Side-chain swaps in a minibinder against a Halomonadaceae short-chain dehydrogenase

Target, a short-chain dehydrogenase from Halomonadaceae: MSNPTPRLEDALCLTEAECLLIDPRARAEDLFDQCETRLEAASNLMMTLSTLDAPGACADARDLANVALPGRLLLADSLDLLMAARRVAKGQAAPARKGGEHG

Starting minibinder: SSEESEETKKKIVKVFNKIVNKGVDPNLPKETFSLLSELIKIGLSIIKILMEDDDLDDDEEEELMEELIEIIEFAIKKLSDLIEINKEAAN

Predicted starting complex, target first:
């Protein structure tokens, strides 16, 4: 649990997979963009799921799980990317508190 | 950009937490999948708004962010649990 700061070993994992690391040197803006991309993909998938009238049956439960799984992965990735962006922004804010770029 | 804005954000996070905790119903998986996914999307949007807001004190923003992240992690875990339940029911 105790690791040095901005090394690869301190990188956040993407979706619980220790082999998929978020670059701890990435810019906050780039991480935020990647978060938004995945969030939009999950939102579109969720919209599709809510508008499909999945047929009742055992296949219905499996179909729901099969569609929900990629949505869950995208949402978890979005959170991980957001957390990484927040970590980078906090490091940038500490040395440069002038509140540069917004949005 | 006022203390009312700050209090409003704290209230939103508390309400969000209650909704996430109420929203899990393994007997209604279609509705719960949709609700949890929508709540996670909303939570991430709130986090994005908070990160872009100049008006919050950095310490208060960090506290709200950490609370939101924990709620979203809880919702994602519940989504995973529900997925596993539905996979087993299909077999």
């Amino acid at each position: 649990m105790s690791n040095p700061t901005p090394r690869l070993e301190d990188a956040l994992c993407l979706t619980e997979a220790e082999c998929l690391l978020i670059d701890p040197r990435a810019r906050a803006e780039d991480l935020f963009d990647q978060c938004e991309t995945r969030l939009e993909a999950a939102s579109n998938l969720m919209m599709t799921l809510s508008t499909l009238d999945a047929p009742g049956a055992c296949a219905d439960a499996r179909d729901l799980a099969n569609v929900a799984l990629p949505g869950r992965l995208l949402l978890a990735d979005s959170l991980d990317l957001l957390m990484a962006a927040r970590r980078v922004a906090k490091g940038q804010a500490a040395p440069a508190r002038k509140g540069g770029e917004h949005g | 950009s006022s203390e009312e804005s700050e209090e409003t954000k704290k209230k939103i996070v508390k309400v969000f937490n209650k909704i996430v905790n109420k929203g899990v119903d393994p007997n209604l998986p279609k509705e719960t999948f949709s609700l949890l996914s929508e709540l996670i999307k909303i939570g991430l949007s709130i986090i994005k708004i908070l990160m872009e807001d100049d008006d919050l004190d950095d310490d208060e923003e960090e506290e709200l962010m950490e609370e939101l992240i924990e709620i979203i992690e809880f919702a994602i875990k519940k989504l995973s649990d529900l997925i596993e339940i539905n996979k087993e029911a299909a077999n």

All structures and binding effects were predicted from computer models rather than measured.

(1) With binder Ser34 swapped to Trp and Ile47 to Leu, predicted affinity was higher than at the start. Ser34 had only grazed target Met46 and Ser50, whereas the indole packed against both and against Met47. Leu47 kept the contact with target Leu82. The added nonpolar surface at 34 was a plausible cause, although neither swap was tested alone. Both entered the parent sequence, the best design so far, on which the next variant was built.

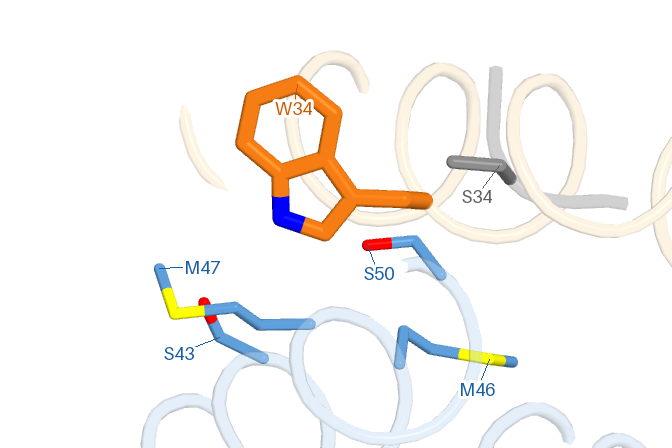
Ser34 to Trp, with the old side chain gray, the new one orange, and target Ser43, Met46, Met47 and Ser50 blue. The close-ups each come from a single predicted structure, whose polar contacts are dashed; some don't hold up in repeat predictions, and the text doesn't count them.

(2) For Leu47 to Val with Lys48 to Val, the prediction was weakened binding relative to the parent sequence. Val47 still met target Leu82, but Val48 lost the lysine's packing on target Phe32, and binder Met51 left target Leu82. Valine's short reach and modest helix propensity may both have contributed. Neither swap was kept.

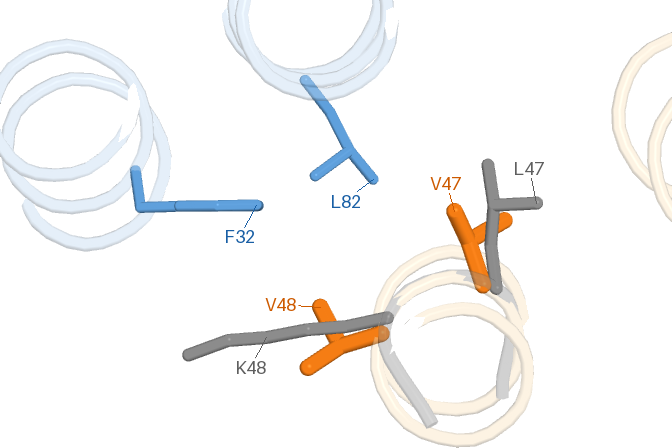
Leu47 to Val and Lys48 to Val, with target Phe32 and Leu82.

(3) On swapping Met65 to Lys and Lys87 to Val, modelled binding deteriorated sharply. Met65 had lain against target Arg86, whereas Lys65 found no stable partner; Val87 only brushed target Ala65 and Ala68. The binder shifted, and its Pro29 and Lys30 left target Leu64. Repulsion between the new lysine and the arginine was one possible cause. The pair was discarded.

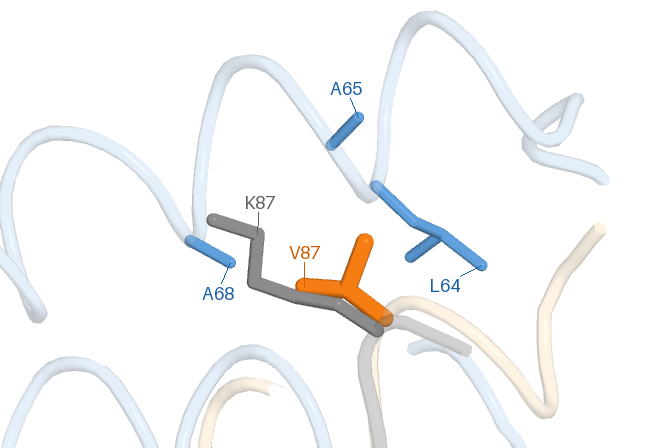
Lys87 to Val near target Leu64, Ala65 and Ala68, with the old binder laid onto the new pose.

(4) After Glu66 to Thr, the binder showed a loss in predicted affinity. Neither side chain at this helix 3 position made a persistent target contact, and binder Glu73 gained packing on target Leu79, so the contacts did not explain the loss. Glu66 was retained.

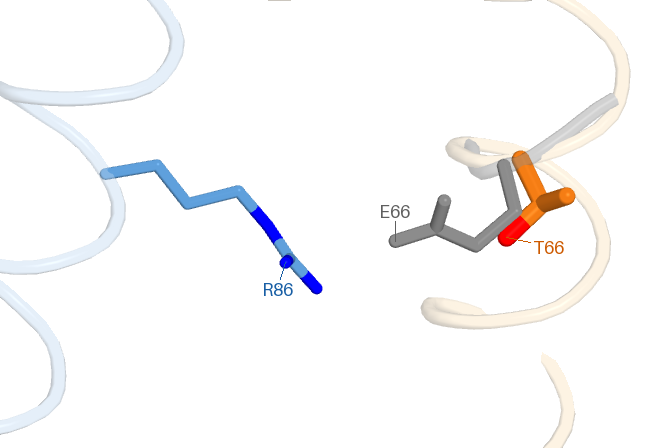
Glu66 to Thr, with target Arg86.

(5) The net result of Ala75 to Leu with Leu79 to Tyr was improved predicted binding. Binder Leu75 reached target Leu75, which the alanine had not. Tyr79 kept the contacts with target Met46 and Arg72 and added Ala68, Gly71 and Leu75. The pose shifted, bringing binder Phe33 and Leu36 onto target Met46 as Trp34 left it. The two larger side chains probably filled space along helix 3, with the ring lying where the target's glycine left room. Both joined the parent sequence.

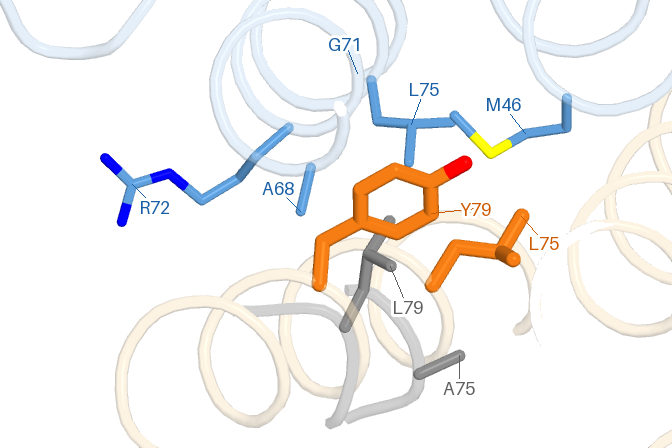
Ala75 to Leu and Leu79 to Tyr, with target Met46, Ala68, Gly71, Arg72 and Leu75.

(6) With Ile40 to Trp, computed binding came out far weaker than for the parent sequence. Both residues packed from helix 2 onto target Leu39, Ala42, Ser43 and Leu75, so the indole gained no partners, while binder Lys30 lost its hydrogen bond to the target Leu52 backbone. The site was probably too tight for so large a ring, and Ile40 stayed.

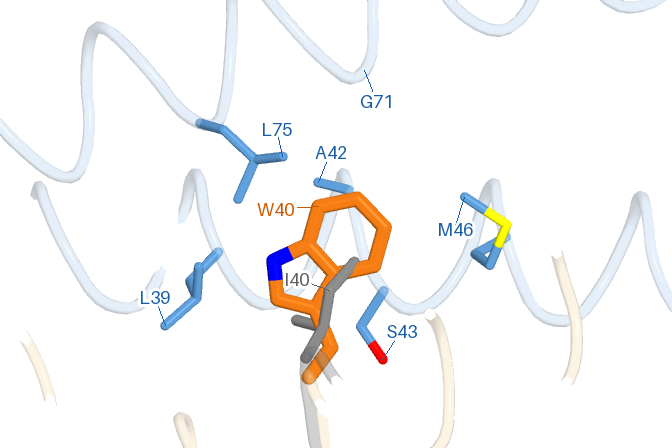
Ile40 to Trp, with target Leu39, Ala42, Ser43 and Leu75.

(7) Once Phe33 was swapped to Tyr, predicted affinity was much lower. Phe33 had sat among target Met46, Leu49, Ser50 and Leu64, but the variant could not be placed reliably, leaving its contacts unknown. The cost of burying a hydroxyl in this largely nonpolar patch was therefore only a tentative explanation. The swap was dropped.

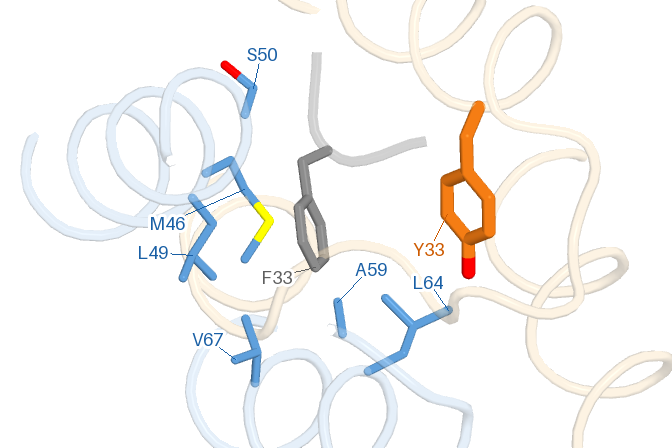
Phe33 to Tyr, laid onto the earlier design's pose, with target Met46, Leu49, Ser50 and Leu64.

(8) For Lys30 to Ile with Leu44 to Gln, the prediction was greatly weakened binding. Lys30 had formed a salt bridge with target Asp53 and a hydrogen bond to the Leu52 backbone, while Leu44 had rested on target Glu36, Leu39 and Glu40. Neither replacement held a contact. Removing the amine at one site or making the other polar could each have been costly, and both swaps were rejected.

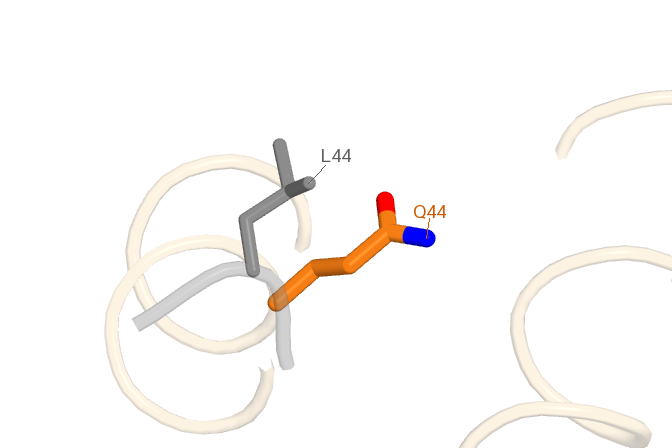
Leu44 to Gln, with the old binder laid onto the new pose and no target residue close enough to draw.

(9) On swapping Leu47 to Tyr and Asn86 to Arg, modelled binding deteriorated markedly. Tyr47 gained a hydrogen bond to the target Phe32 backbone but lost the leucine's contact with Cys35, and binder Met51 left target Asp33 and Glu36. Arg86 merely skimmed target Ala61 and Ala65, where asparagine had packed on both and on Leu64. Either larger, polar residue may have fitted poorly; neither was kept.

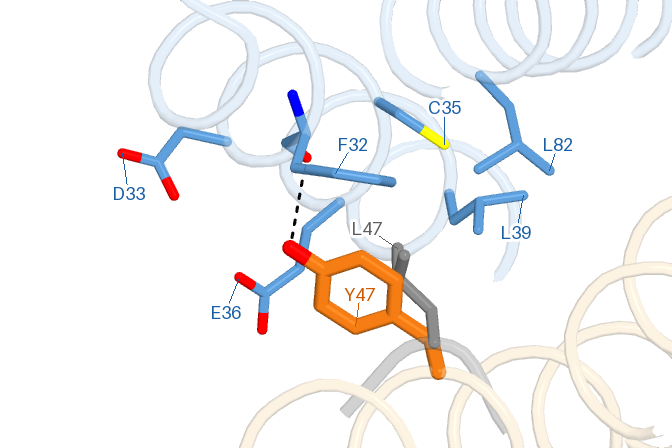
Leu47 to Tyr, with target Phe32, Asp33, Cys35 and Glu36.

(10) After Trp34 to Leu, predicted affinity was roughly on a par with that of the parent sequence. Trp34 by now only grazed target Ser50, whereas leucine packed on Met47 and Ser50. Losses elsewhere, of the binder Lys30 hydrogen bond and of Leu36 packing on target Met46, may have offset this. Trp34 remained.

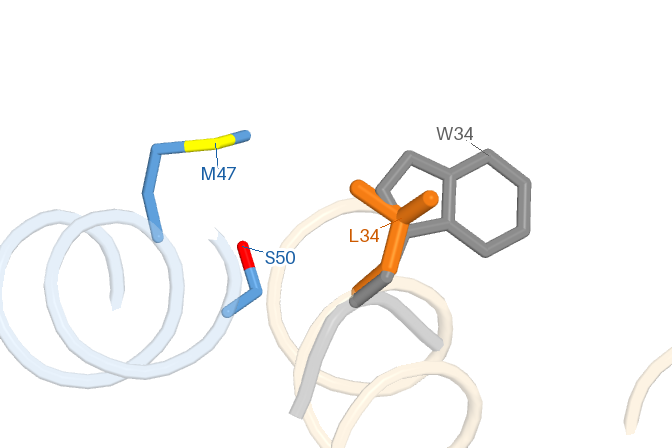
Trp34 to Leu, with target Met47 and Ser50.

(11) The net result of Trp34 to Asn with Glu62 to Gln was poorer predicted binding. Asn34, like tryptophan, scarcely reached target Ser50. Gln62 exchanged salt bridges with target Arg86 and Lys90 for a hydrogen bond to Arg86 and packing on it and Leu82. The lost charge was not necessarily responsible, since position 34 also became less hydrophobic and binder Lys30, Met51 and Asn86 lost contacts. The variant was set aside.

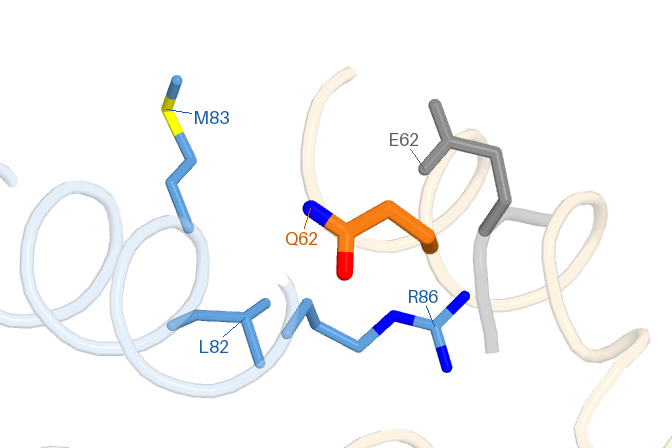
Glu62 to Gln near target Leu82, Met83 and Arg86, with the old binder laid onto the new pose.

(12) With Asn86 to Leu, computed binding came out stronger. Leucine met the same target residues, Ala61, Leu64 and Ala65, and binder Ala90 gained a contact with Ala61. These nonpolar side chains offered an amide no hydrogen bonds, so a hydrocarbon probably suited them better, and leucine also favors a helix. Leu86 entered the parent sequence.

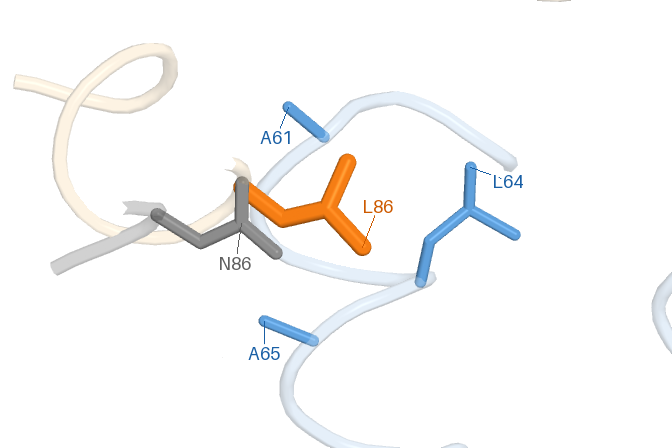
Asn86 to Leu, with target Ala61, Leu64 and Ala65.

(13) Once Glu62 was swapped to Gly and Tyr79 to Phe, predicted affinity was essentially unchanged. Gly62 lost both salt bridges. Phe79 lost the packing and backbone hydrogen bond to target Ala68 but still covered Met46, Gly71, Arg72 and Leu75. This suggested that neither the salt bridges nor the hydroxyl was essential. The parent sequence stood.

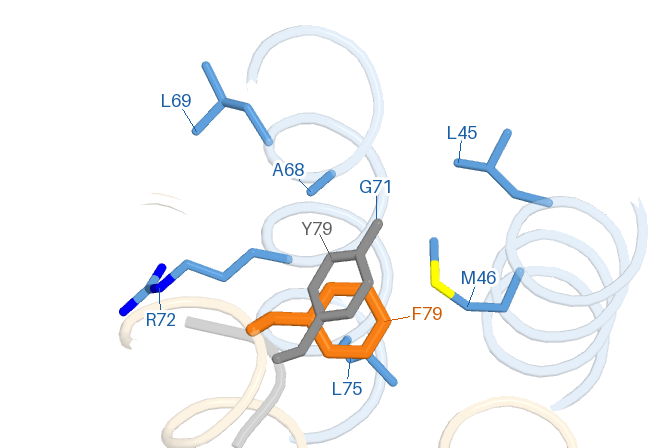
Tyr79 to Phe, with target Met46, Ala68, Gly71, Arg72 and Leu75.

(14) For Glu62 to Pro with Met65 to Glu, the prediction was little change in binding. Pro62 had no lasting target contact, and Glu65 stayed on target Arg86 while giving up the methionine's contacts with Phe32 and Leu82. An acidic residue beside the arginine may have compensated, although no new salt bridge appeared. Neither swap was adopted.

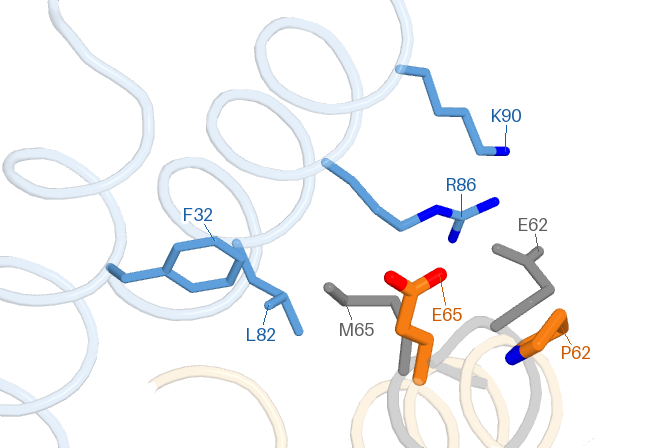
Glu62 to Pro and Met65 to Glu, with target Phe32, Leu82, Arg86 and Lys90.

(15) On swapping Ser37 to Ala and Leu75 to Pro, modelled binding deteriorated severely. Ala37 touched target Ser43 but lacked the serine's hydrogen bonds to that residue's side chain and backbone, and its packing on Met46 and Met47. Pro75 lost contact with target Leu75 and, having no backbone NH, probably disturbed helix 3. The two effects could not be separated, and both swaps were discarded.

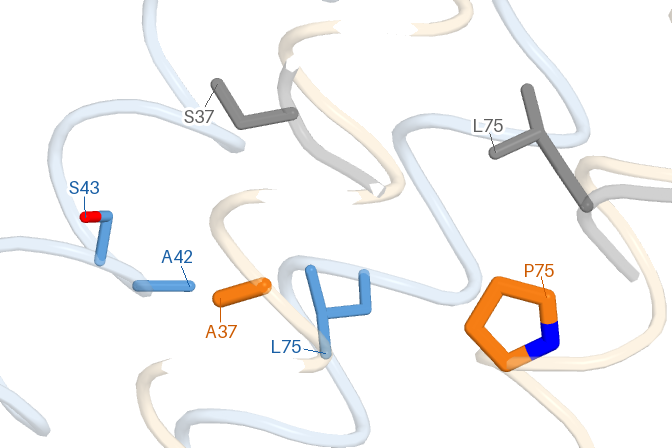
Ser37 to Ala and Leu75 to Pro near target Ala42, Ser43 and Leu75, with the old binder laid onto the new pose.

(16) After Met65 to Ile and Lys77 to Ser, the binder showed about the same predicted affinity. Ile65 kept target Leu82 and Arg86 but not Phe32, and binder Glu62 lost its salt bridge to Arg86. Neither residue at 77 engaged the target. A shorter nonpolar side chain thus seemed adequate at 65, but the parent sequence was retained.

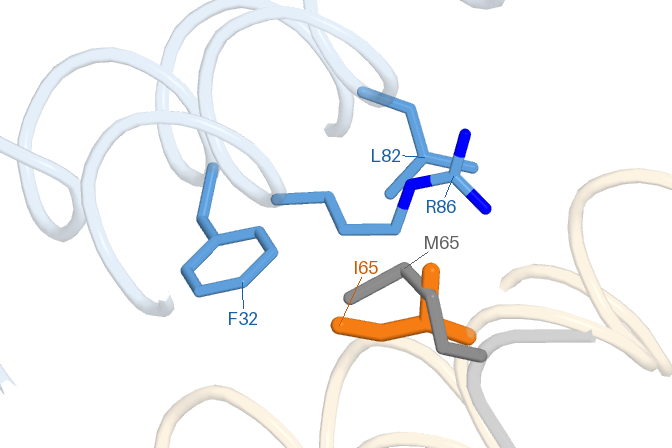
Met65 to Ile, with target Phe32, Leu82 and Arg86.

(17) Overall, Leu44 to Met left predicted binding largely unaffected. Methionine held target Leu39 and Glu40, though no longer Glu36. Its similar size and nonpolar character probably preserved enough packing. Leu44 stayed.

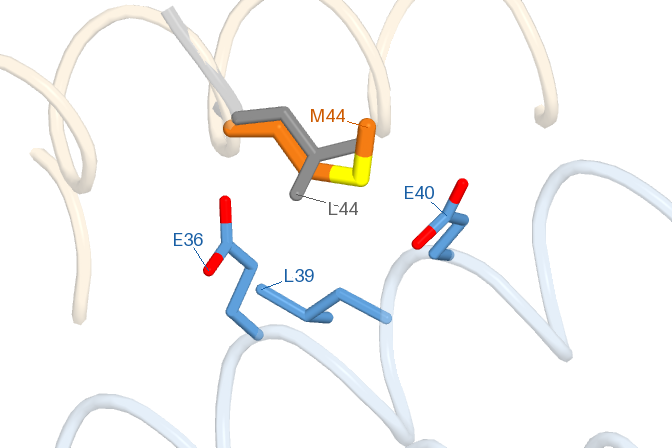
Leu44 to Met, with target Glu36, Leu39 and Glu40.

(18) With Ile69 to Ala, computed binding came out about equal to that of the parent sequence. Isoleucine had packed on target Leu82, Met83 and Arg86, whereas alanine made only glancing contact with Leu79, Leu82 and Met83. Either the lost packing mattered little, or a new contact between binder Ile72 and target Ser78 made up for it. The swap was not kept.

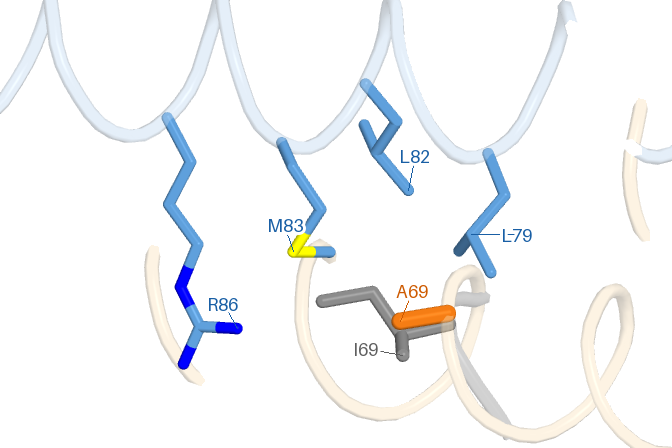
Ile69 to Ala, with target Leu79, Leu82, Met83 and Arg86.

The best design was variant 12, which carried Ser34 to Trp, Ile47 to Leu, Ala75 to Leu, Leu79 to Tyr and Asn86 to Leu. Its interface was modelled with confidence, and its predicted binding was far stronger than that of the start.

Final sequence: SSEESEETKKKIVKVFNKIVNKGVDPNLPKETFWLLSELIKIGLSILKILMEDDDLDDDEEEELMEELIEIIEFLIKKYSDLIEILKEAAN

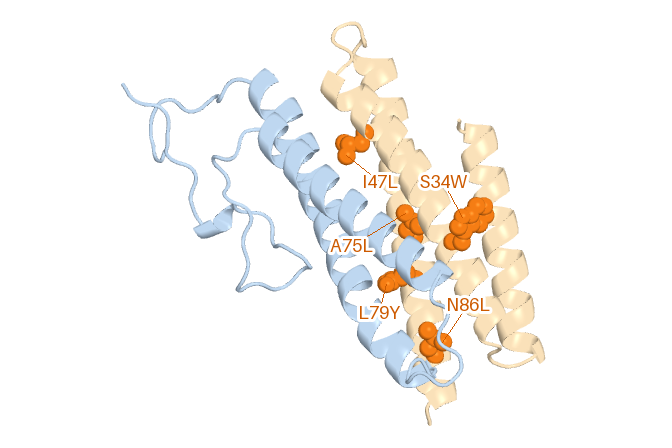
The final complex, with the target pale blue, the binder pale orange and the side chains that differ from the start as orange spheres.

The predictions favored a mostly nonpolar face across binder helices 2 and 3. On helix 2, this meant Phe33 against target Met46 and Leu49, Ile40 against target Leu39 and Ala42, leucine or methionine at 44, leucine at 47, and tryptophan or leucine at 34. Binder Lys30 and Ser37 added hydrogen bonds, although neither was changed alone. On helix 3, the predictions favored Leu75 together with an aromatic ring at 79 over target Gly71, and leucine at 86 against target Ala61, Leu64 and Ala65. Binder positions 62, 65 and 69 were more permissive, while Glu66, which paired with target Arg86 in the final model, was preferred to threonine.

The clearest features to avoid, by prediction, were a ring hydroxyl at binder position 33 and tryptophan's bulk at 40. Paired swaps also argued, less directly, against isoleucine at 30, alanine at 37, amides at 34 and 44, valines at 47 and 48, tyrosine at 47, positive charge at 65 or 86, and proline at 75.